# Shaping a Minibinder for the Flagellar Chaperone FliS

A lone tryptophan, the only one in the chain, sits on a helix among the leucines and isoleucines of our binding site. It belongs to the target, the flagellar secretion chaperone FliS from Paenibacillaceae. Facing it is a helical minibinder of 93 residues. All structures and outcomes here are computed, and none has been checked by experiment.

Target sequence: MQNALQGYQVYQRGKYETASPHRLISMLYEGAIRFAARGAEAIGRQDHAEAHQSLVRAQAIVAELIGCLNEEQGGDLARRLRLLYLYMHDRLVEANLRKQREPADEVVRLLADIKQAWDEIGKGSPLERATS

Starting binder: DEDEDEDEEEEKVKKWIILLLMALTQYLFIDKALAGIKITKEEKLAIIEMAKEYLKKLAKKYGSEEVEELAEEVEEILDEVEEEIEEEEEEED

The two are predicted to dock like this:
Amino acid sequence: MQNALQGYQVYQRGKYETASPHRLISMLYEGAIRFAARGAEAIGRQDHAEAHQSLVRAQAIVAELIGCLNEEQGGDLARRLRLLYLYMHDRLVEANLRKQREPADEVVRLLADIKQAWDEIGKGSPLERATS
Amino acid sequence: DEDEDEDEEEEKVKKWIILLLMALTQYLFIDKALAGIKITKEEKLAIIEMAKEYLKKLAKKYGSEEVEELAEEVEEILDEVEEEIEEEEEEED
Repeated sequence: MQNALQGYQVYQRGKYETASPHRLISMLYEGAIRFAARGAEAIGRQDHAEAHQSLVRAQAIVAELIGCLNEEQGGDLARRLRLLYLYMHDRLVEANLRKQREPADEVVRLLADIKQAWDEIGKGSPLERATS
Repeated sequence: DEDEDEDEEEEKVKKWIILLLMALTQYLFIDKALAGIKITKEEKLAIIEMAKEYLKKLAKKYGSEEVEELAEEVEEILDEVEEEIEEEEEEED
């Protein structure tokens, strides 16, 4: 848990001390996307060591998102989000156990869609991406 | 049979709307201990307004009744959250 996130947290900490809260969340999603995509690609190349390492790191970022969620204040919304993250976590575990990239590709698409929608409202000009 | 092609595009948009709500939930209900992030009442209200404006534009562009209904449902949820935030007075000190 702490080991898998430590290197990523140091990298994020250096960046987010100058970044807005909106951008910090976007960077967490980007990190999870990057490691899940690396894991899926490594499965496609049959590089099981890299796949394991990358997917575990993606799982750790998802776990961080869960751990930072205030379910007392967020109620049903926060609980539903926790369930979505748990689904993603389980899909990443399945991809790694079965060495099948499809579950990881699904997580990448979900996170990419979340991040793109999130980035669009941060700009104040939600445009073309939302319609395709 | 005609619901398959429309369902595929419509399902992508509906999923997008739900995922946006989930991203907003992460932002609005983040534990203050996360990396020392502090989000002010004004910042929470601002992002809610941006999200509602975005949802209206998205629903108008698609024109689908189901997309419009989902967008309105999400906007109602955001209105309830906005009301709760406006009633908060704990961020002064």

The binder's first helix lies against the target's helices, with Ala23 and Tyr27 meeting that tryptophan, Trp118. The loop that follows runs past the target's Cys68, Asn70 and Pro21, and the second and third helices add contacts at the edges. Each candidate is built from the best design so far and compared with it.

## The outer helices

Problem: What does Tyr62Gln, in the binder's second helix, do to the interaction?

Solution: The ranking is essentially unchanged, and we keep the starting design. Neither side chain holds a lasting contact with the target, which probably explains why the ring can go.

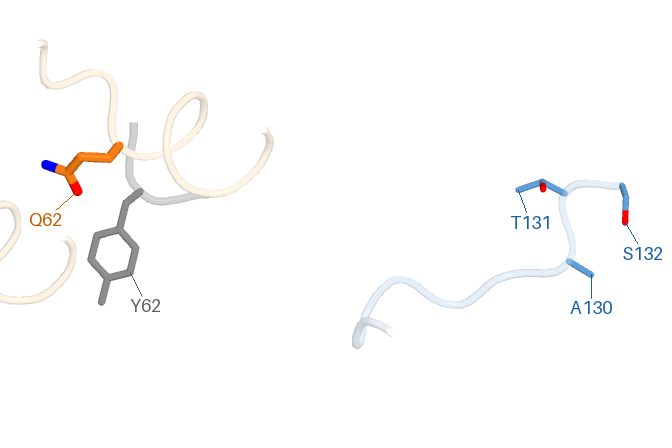
Tyr62Gln near the target's Ala130, Thr131 and Ser132, with the old side chain in gray, the new one in orange and target residues in blue. Each close-up shows one of several predicted models, with close polar atoms joined by dashes; the text counts only contacts that most of the models share.

Problem: How does Val81Glu, which puts a charge on the third helix, compare?

Solution: The predicted effect is neutral, and the swap is dropped. Valine only grazes the target's Leu77, and glutamate finds no regular partner, so little seems to be at stake. Elsewhere, binder Tyr54 trades the target's Pro126 for Glu120.

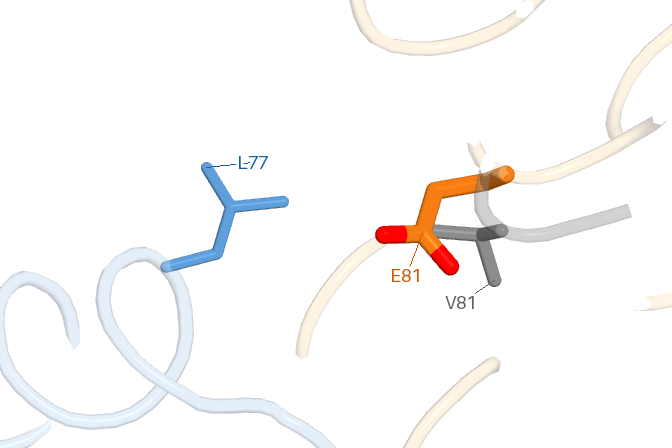
Val81Glu beside the target's Leu77.

## The first helix and its neighbors

Problem: What happens with Ala23His, in the first helix?

Solution: The candidate ranks far lower and is discarded. Alanine rests against the target's Trp118, whereas the histidine version cannot be placed reliably on the target. A bulky, polar ring probably does not fit where a methyl group does.

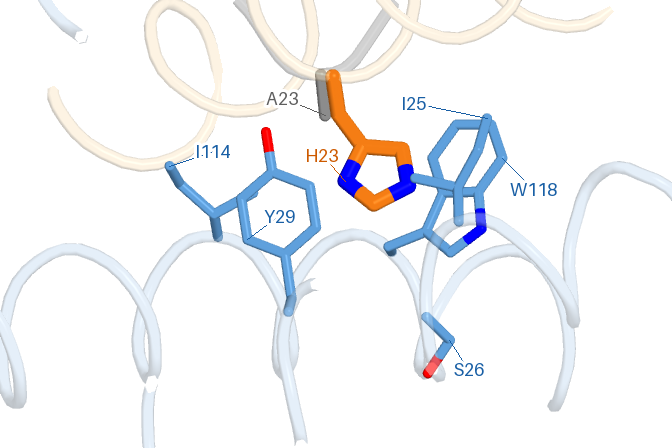
Ala23His among the target's Ile25, Ser26, Tyr29, Ile114 and Trp118.

Problem: Threonine gives way to a more hydrophobic residue in Thr25Leu. What follows?

Solution: This is a much poorer predicted binder, so threonine stays. It nestles among the target's Leu77, Ala78 and Leu81, and with leucine no dependable pose emerges. The surroundings are greasy, but they may lack room for a longer side chain.

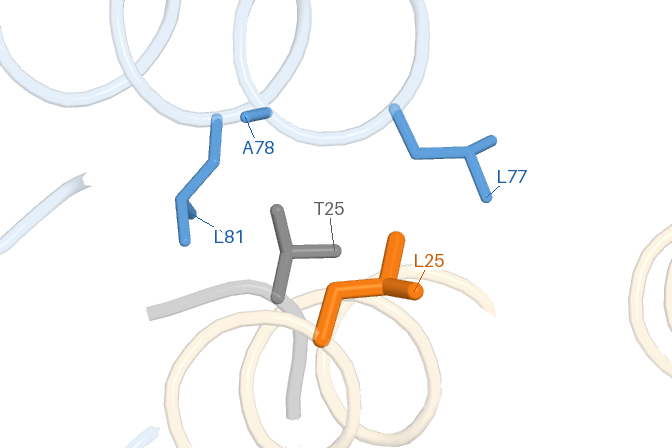
Thr25Leu with the target's Leu77, Ala78 and Leu81.

Problem: Where does Ile47Thr+Lys61Arg, a pair in the second helix, rank?

Solution: It ranks about level, and neither swap is kept. Position 47 gives up its contact with the target's Ile121, while position 61 goes from brushing Thr131 to brushing Glu128. Binder Glu88 also gains a hydrogen bond to the target's Gln73. These changes may each be minor, or they may cancel.

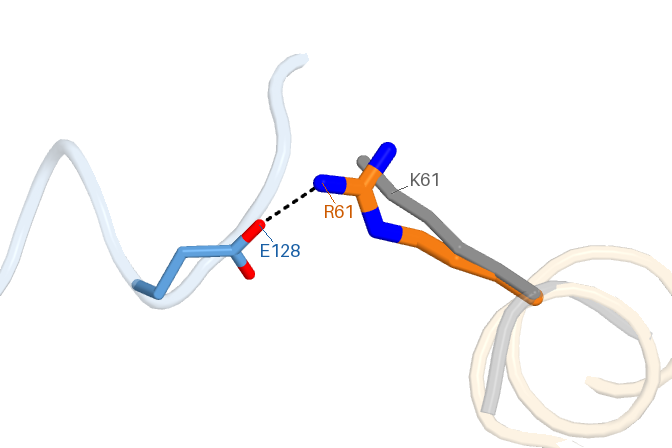
Lys61Arg near the target's Glu128, with the old binder superimposed on the new pose.

Problem: What comes of replacing two tyrosines at once, in Tyr27Asn+Tyr54Leu?

Solution: The modelled interaction gets much weaker, and both tyrosines stay. Binder Tyr27 lies against the target's His22 and Trp118, and Tyr54 against Pro126 and Ala130. Without them the binder's placement is uncertain. Losing aromatic surface beside Trp118 is a plausible cause, but we cannot separate the two swaps.

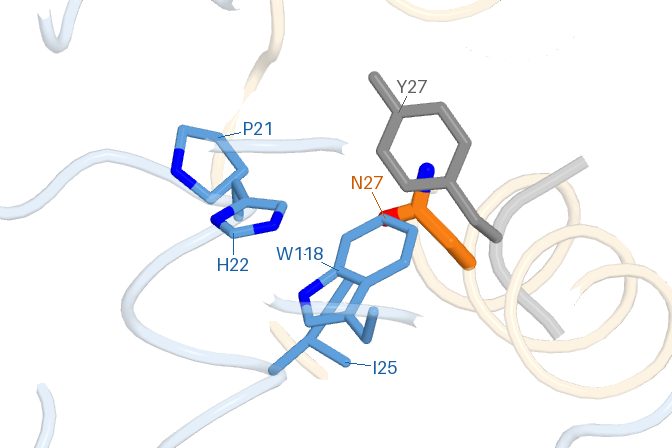
Tyr27Asn with the target's Pro21, His22, Ile25 and Trp118.

Problem: Does Leu21Val, which shortens a first-helix side chain by one carbon, matter?

Solution: It does: the predicted effect is negative, and we keep leucine. Leu21 reaches the target's Leu77, while the valine version has no trustworthy pose. Valine may fall short, and its branching next to the backbone also suits a helix less well.

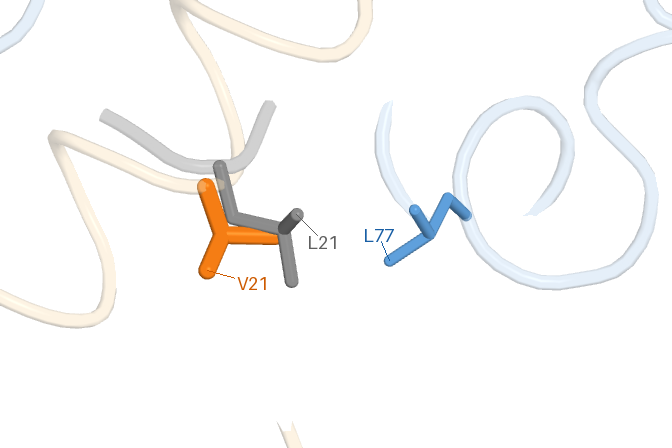
Leu21Val beside the target's Leu77.

Problem: How does Gln26Arg+Tyr54Gly fare, with one swap in each of the first two helices?

Solution: It ranks far lower, and we set it aside. Binder Gln26 touches the target's Leu81 and hydrogen-bonds to Tyr85, and Tyr54 meets Pro126 and Ala130. The new pair yields no convincing complex. Arginine may be too long and too charged for this spot, and glycine may loosen the second helix, so either could be responsible.

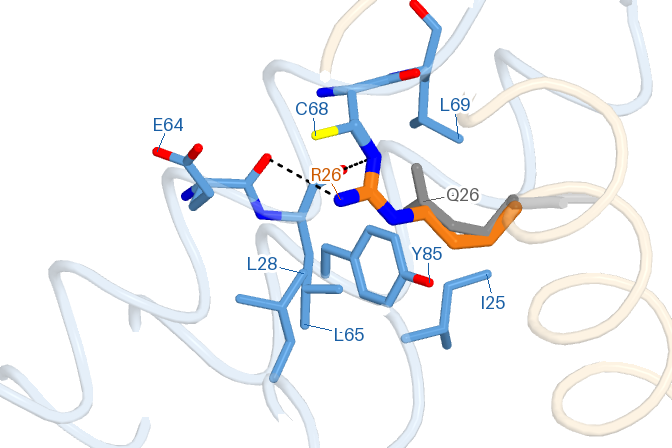
Gln26Arg among the target's Ile25, Leu28, Glu64, Leu65, Cys68, Leu69 and Tyr85.

Problem: What does Met50Arg, in the second helix, change?

Solution: The candidate is a better predicted binder and becomes the best design so far. Methionine has no persistent target contact, while arginine lightly touches the target's Ile121. Binder Tyr54 meanwhile leaves Pro126. Arginine's long, hydrogen-bonding side chain may suit the end of this target helix, though so faint a contact hardly explains the gain.

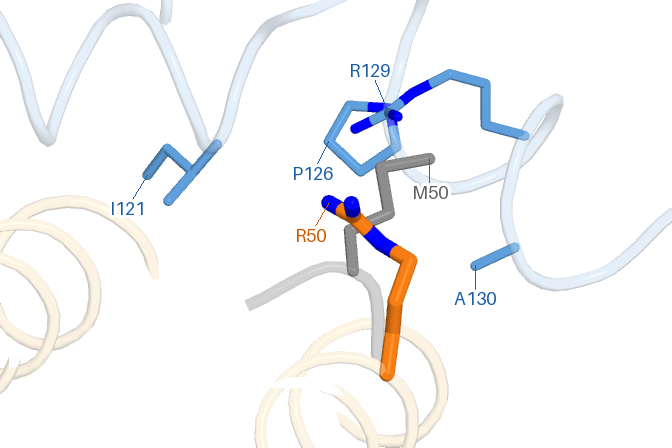
Met50Arg near the target's Ile121, Pro126, Arg129 and Ala130.

## The loop and the adjoining helices

Problem: Asp31Lys+Glu43Gln removes negative charge from the loop and the second helix. What is the result?

Solution: The pair is expected to enhance affinity, and we carry both swaps forward. Binder Lys31 keeps aspartate's backbone hydrogen bond to the target's Cys68 and its contacts with Cys68 and Asn70. It adds contact with Leu69 and a hydrogen bond to the Gly67 backbone. Position 43 meets the target's Leu127 either way.

Elsewhere, binder Gln26 gains the target's Ile25, Tyr54 hydrogen-bonds to Glu120, and Trp16 leaves Gln116. Lysine's longer reach may help, but neither swap is tested alone.

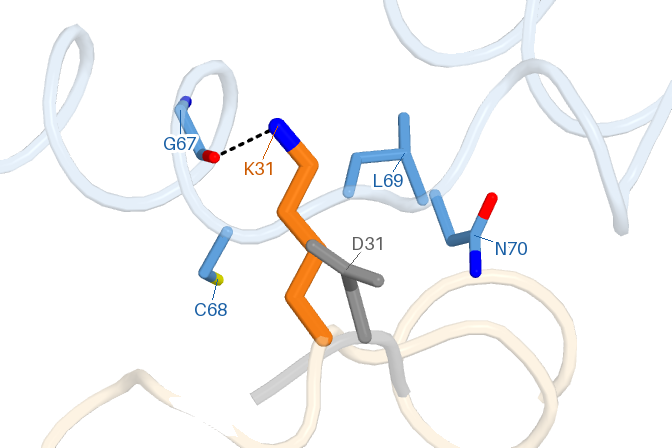
Asp31Lys alongside the target's Gly67, Cys68, Leu69 and Asn70.

Problem: Back in the first helix, what does the flexible, nonpolar side chain of Ala23Met do?

Solution: The modelled interaction gets far weaker, so alanine remains. Methionine extends beyond the target's Trp118 to Ile25, Tyr29 and Ile114. Around it, binder Leu19 loses the target's Asp113, Gln26 loses Ile25, and Met22 picks up Arg80. The extra bulk seems to displace the helix, so touching more residues need not mean fitting better.

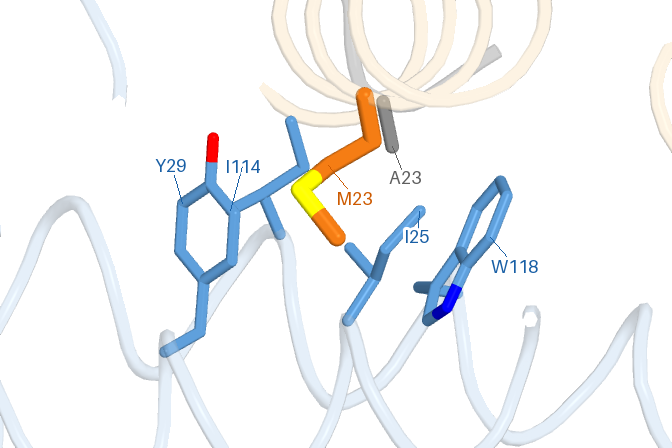
Ala23Met among the target's Ile25, Tyr29, Ile114 and Trp118.

Problem: What is the effect of trimming the loop with Ile30Val?

Solution: The candidate ranks lower and is not kept. Isoleucine sits firmly against the target's Cys68, which valine only skims. Binder Leu34 gains the target's Leu28, and Tyr54 loses its hydrogen bond to Glu120. The missing carbon probably helps seat the loop.

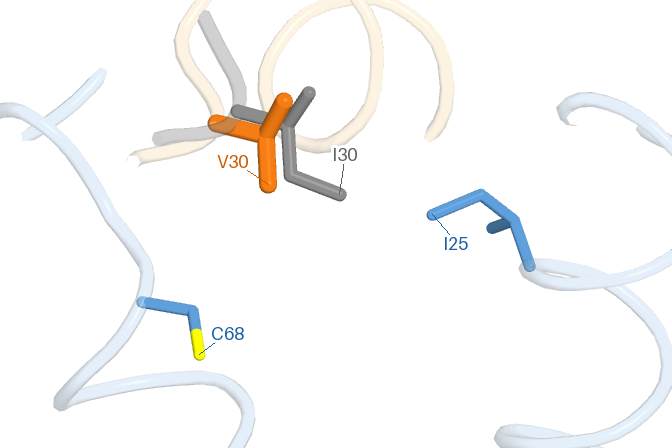
Ile30Val with the target's Ile25 and Cys68.

Problem: How does Phe29Leu+Arg50Asp, spanning the loop and the second helix, compare?

Solution: The predicted effect is strongly negative, and we discard both swaps. Binder Phe29 lies over the target's Gln73 and Gly74 and forms a backbone hydrogen bond with Asn70. Arg50 by now rests on the target's Ile121 and hydrogen-bonds to the Lys123 backbone. The candidate has no reliable pose, which could reflect the lost ring, the reversed charge or both.

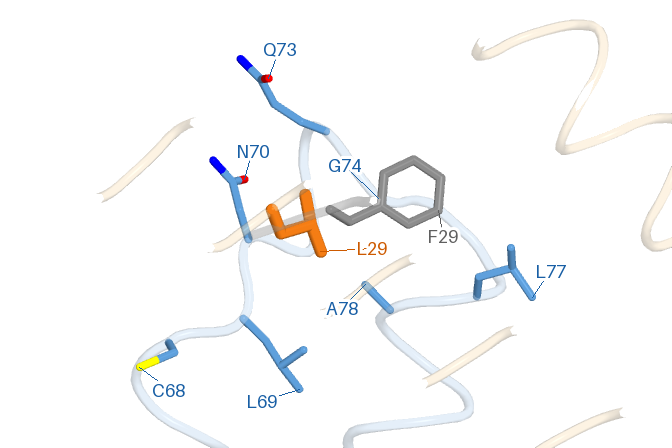
Phe29Leu near the target's Cys68, Leu69, Asn70, Gln73, Gly74, Leu77 and Ala78.

Problem: What does an aromatic ring bring to the first helix in Met22Phe?

Solution: The swap is expected to reduce affinity, so methionine stays. Methionine contacts the target's Leu81, and phenylalanine spreads to Arg80 and Leu84 as well. Binder Trp16 regains the target's Gln116, while Tyr54 loses its hydrogen bond to Glu120. A rigid ring may adapt less well than a flexible chain, though the contacts do not settle this.

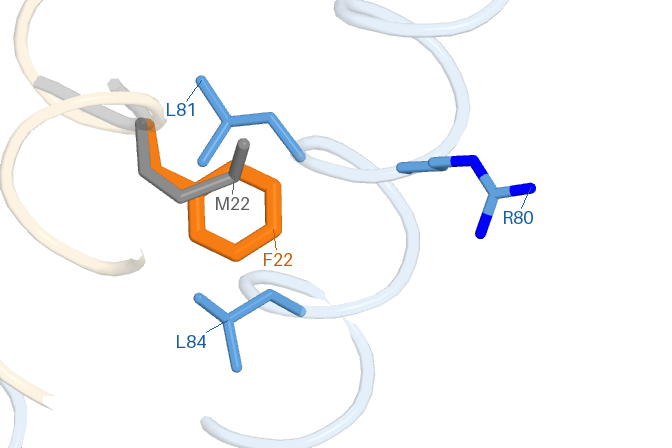
Met22Phe against the target's Arg80, Leu81 and Leu84.

Problem: What happens when position 29 changes alone, in Phe29Ile?

Solution: This is a far poorer predicted binder, and we keep phenylalanine. With isoleucine the complex is too uncertain to show whether the contacts with the target's Asn70, Gln73 and Gly74 survive. A flat ring probably covers the glycine better than a branched chain can. That also fits the leucine candidate, without proving what happens there.

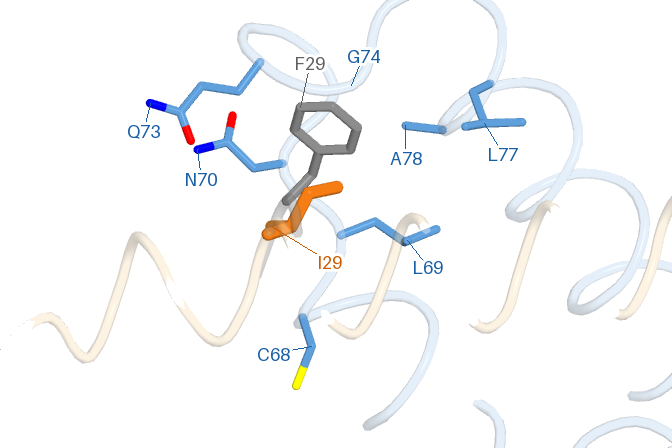
Phe29Ile near the target's Cys68, Leu69, Asn70, Gln73, Gly74, Leu77 and Ala78.

## The rim of the site and beyond

Problem: Trp16His puts a smaller, more polar ring on the first helix. How does it rank?

Solution: It ranks higher and becomes the best design so far. Tryptophan touches the target's Ala117 and Glu120, and histidine keeps only Ala117. The hydrogen bonds from binder Lys31 to Gly67 and from Tyr54 to Glu120 also disappear. These losses do not explain the gain, although a smaller ring may sit more easily at this polar edge.

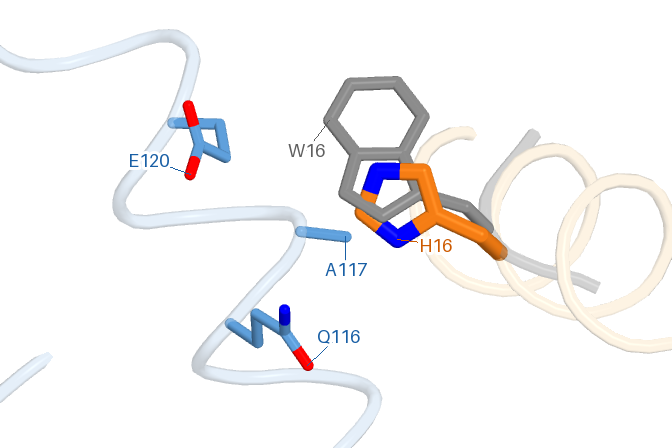
Trp16His with the target's Gln116, Ala117 and Glu120.

Problem: What does Ile37Val, farther along the loop, do?

Solution: The modelled interaction holds about steady, and the swap is not adopted. Both side chains meet the target's Pro21 and Leu24, so valine appears long enough here.

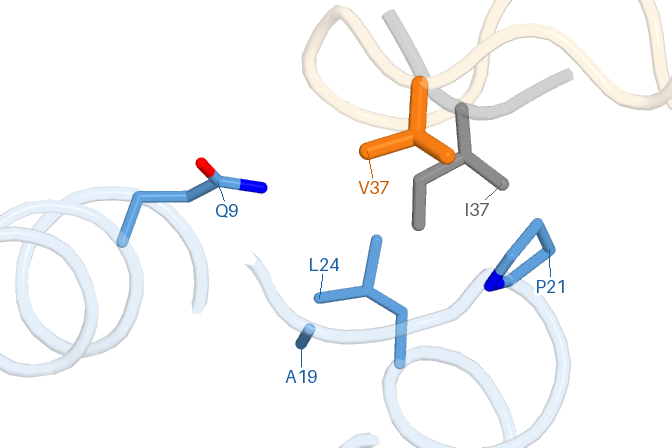
Ile37Val near the target's Gln9, Ala19, Pro21 and Leu24.

Problem: How does a modest increase in size, Ala23Val, play out?

Solution: The candidate is a poorer predicted binder, and alanine stays. Valine adds the target's Tyr29 and Ile114 to the Trp118 contact, while binder Gln26 again loses the target's Ile25. The setback is milder than with histidine or methionine, and all three results suggest a space with little room beyond a methyl group.

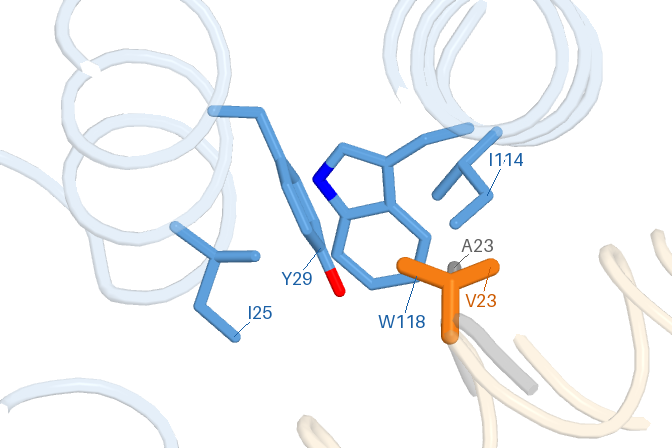
Ala23Val among the target's Ile25, Tyr29, Ile114 and Trp118.

Problem: What follows from Asp1Gly, at the binder's N-terminus?

Solution: The predicted effect is negligible, and the swap is left out. Neither residue stays in touch with the target, so this position probably has little say in the interface.

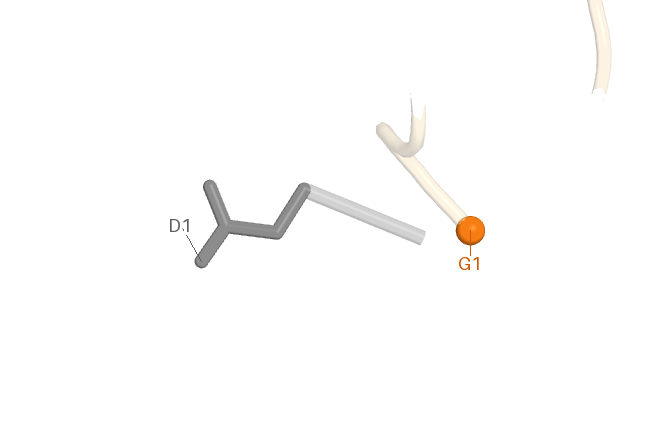
Asp1Gly, with the old binder superimposed on the new pose and no target residue close enough to draw.

## What the target asks of a binder

The best design overall carries Trp16His+Asp31Lys+Glu43Gln+Met50Arg. It ranks far higher than the starting design, and its interface is predicted with confidence.

Final binder: DEDEDEDEEEEKVKKHIILLLMALTQYLFIKKALAGIKITKEQKLAIIERAKEYLKKLAKKYGSEEVEELAEEVEEILDEVEEEIEEEEEEED

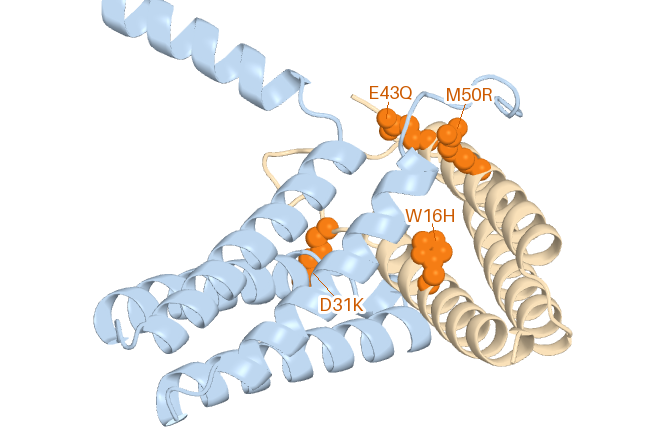
The final complex, with the target in pale blue, the binder in pale orange and side chains that differ from the start as orange spheres.

The predictions favor a first helix whose side chains match the space available. The binder needs a very small residue, Ala23, against the target's Trp118, and compact Thr25 among Leu77, Ala78 and Leu81. Leu21 and flexible Met22 suit the target's Leu77 and Leu81. Binder Leu19, Leu20 and Leu24 extend the hydrophobic face over Ile114, Ala117 and Ile121, though they go untested. Gln26, hydrogen-bonded to the target's Tyr85, and Tyr27, against Trp118, look worth keeping, with the caution that each is changed only together with Tyr54.

In the loop, the predictions favor aromatic Phe29 over the target's Gly74 and Ile30 against Cys68, beside the backbone hydrogen bonds to Asn70 and Cys68. Either isoleucine or valine serves at binder position 37. At the edges they favor His16, Arg50 reaching the backbone of the target's Ile121, and Lys31 paired with Gln43. Binder positions 1, 62 and 81 tolerate the swaps tried.

The changes to avoid, on these predictions, are added bulk at binder positions 22, 23 and 25, shorter side chains at 21 and 30, and loss of the ring at 29.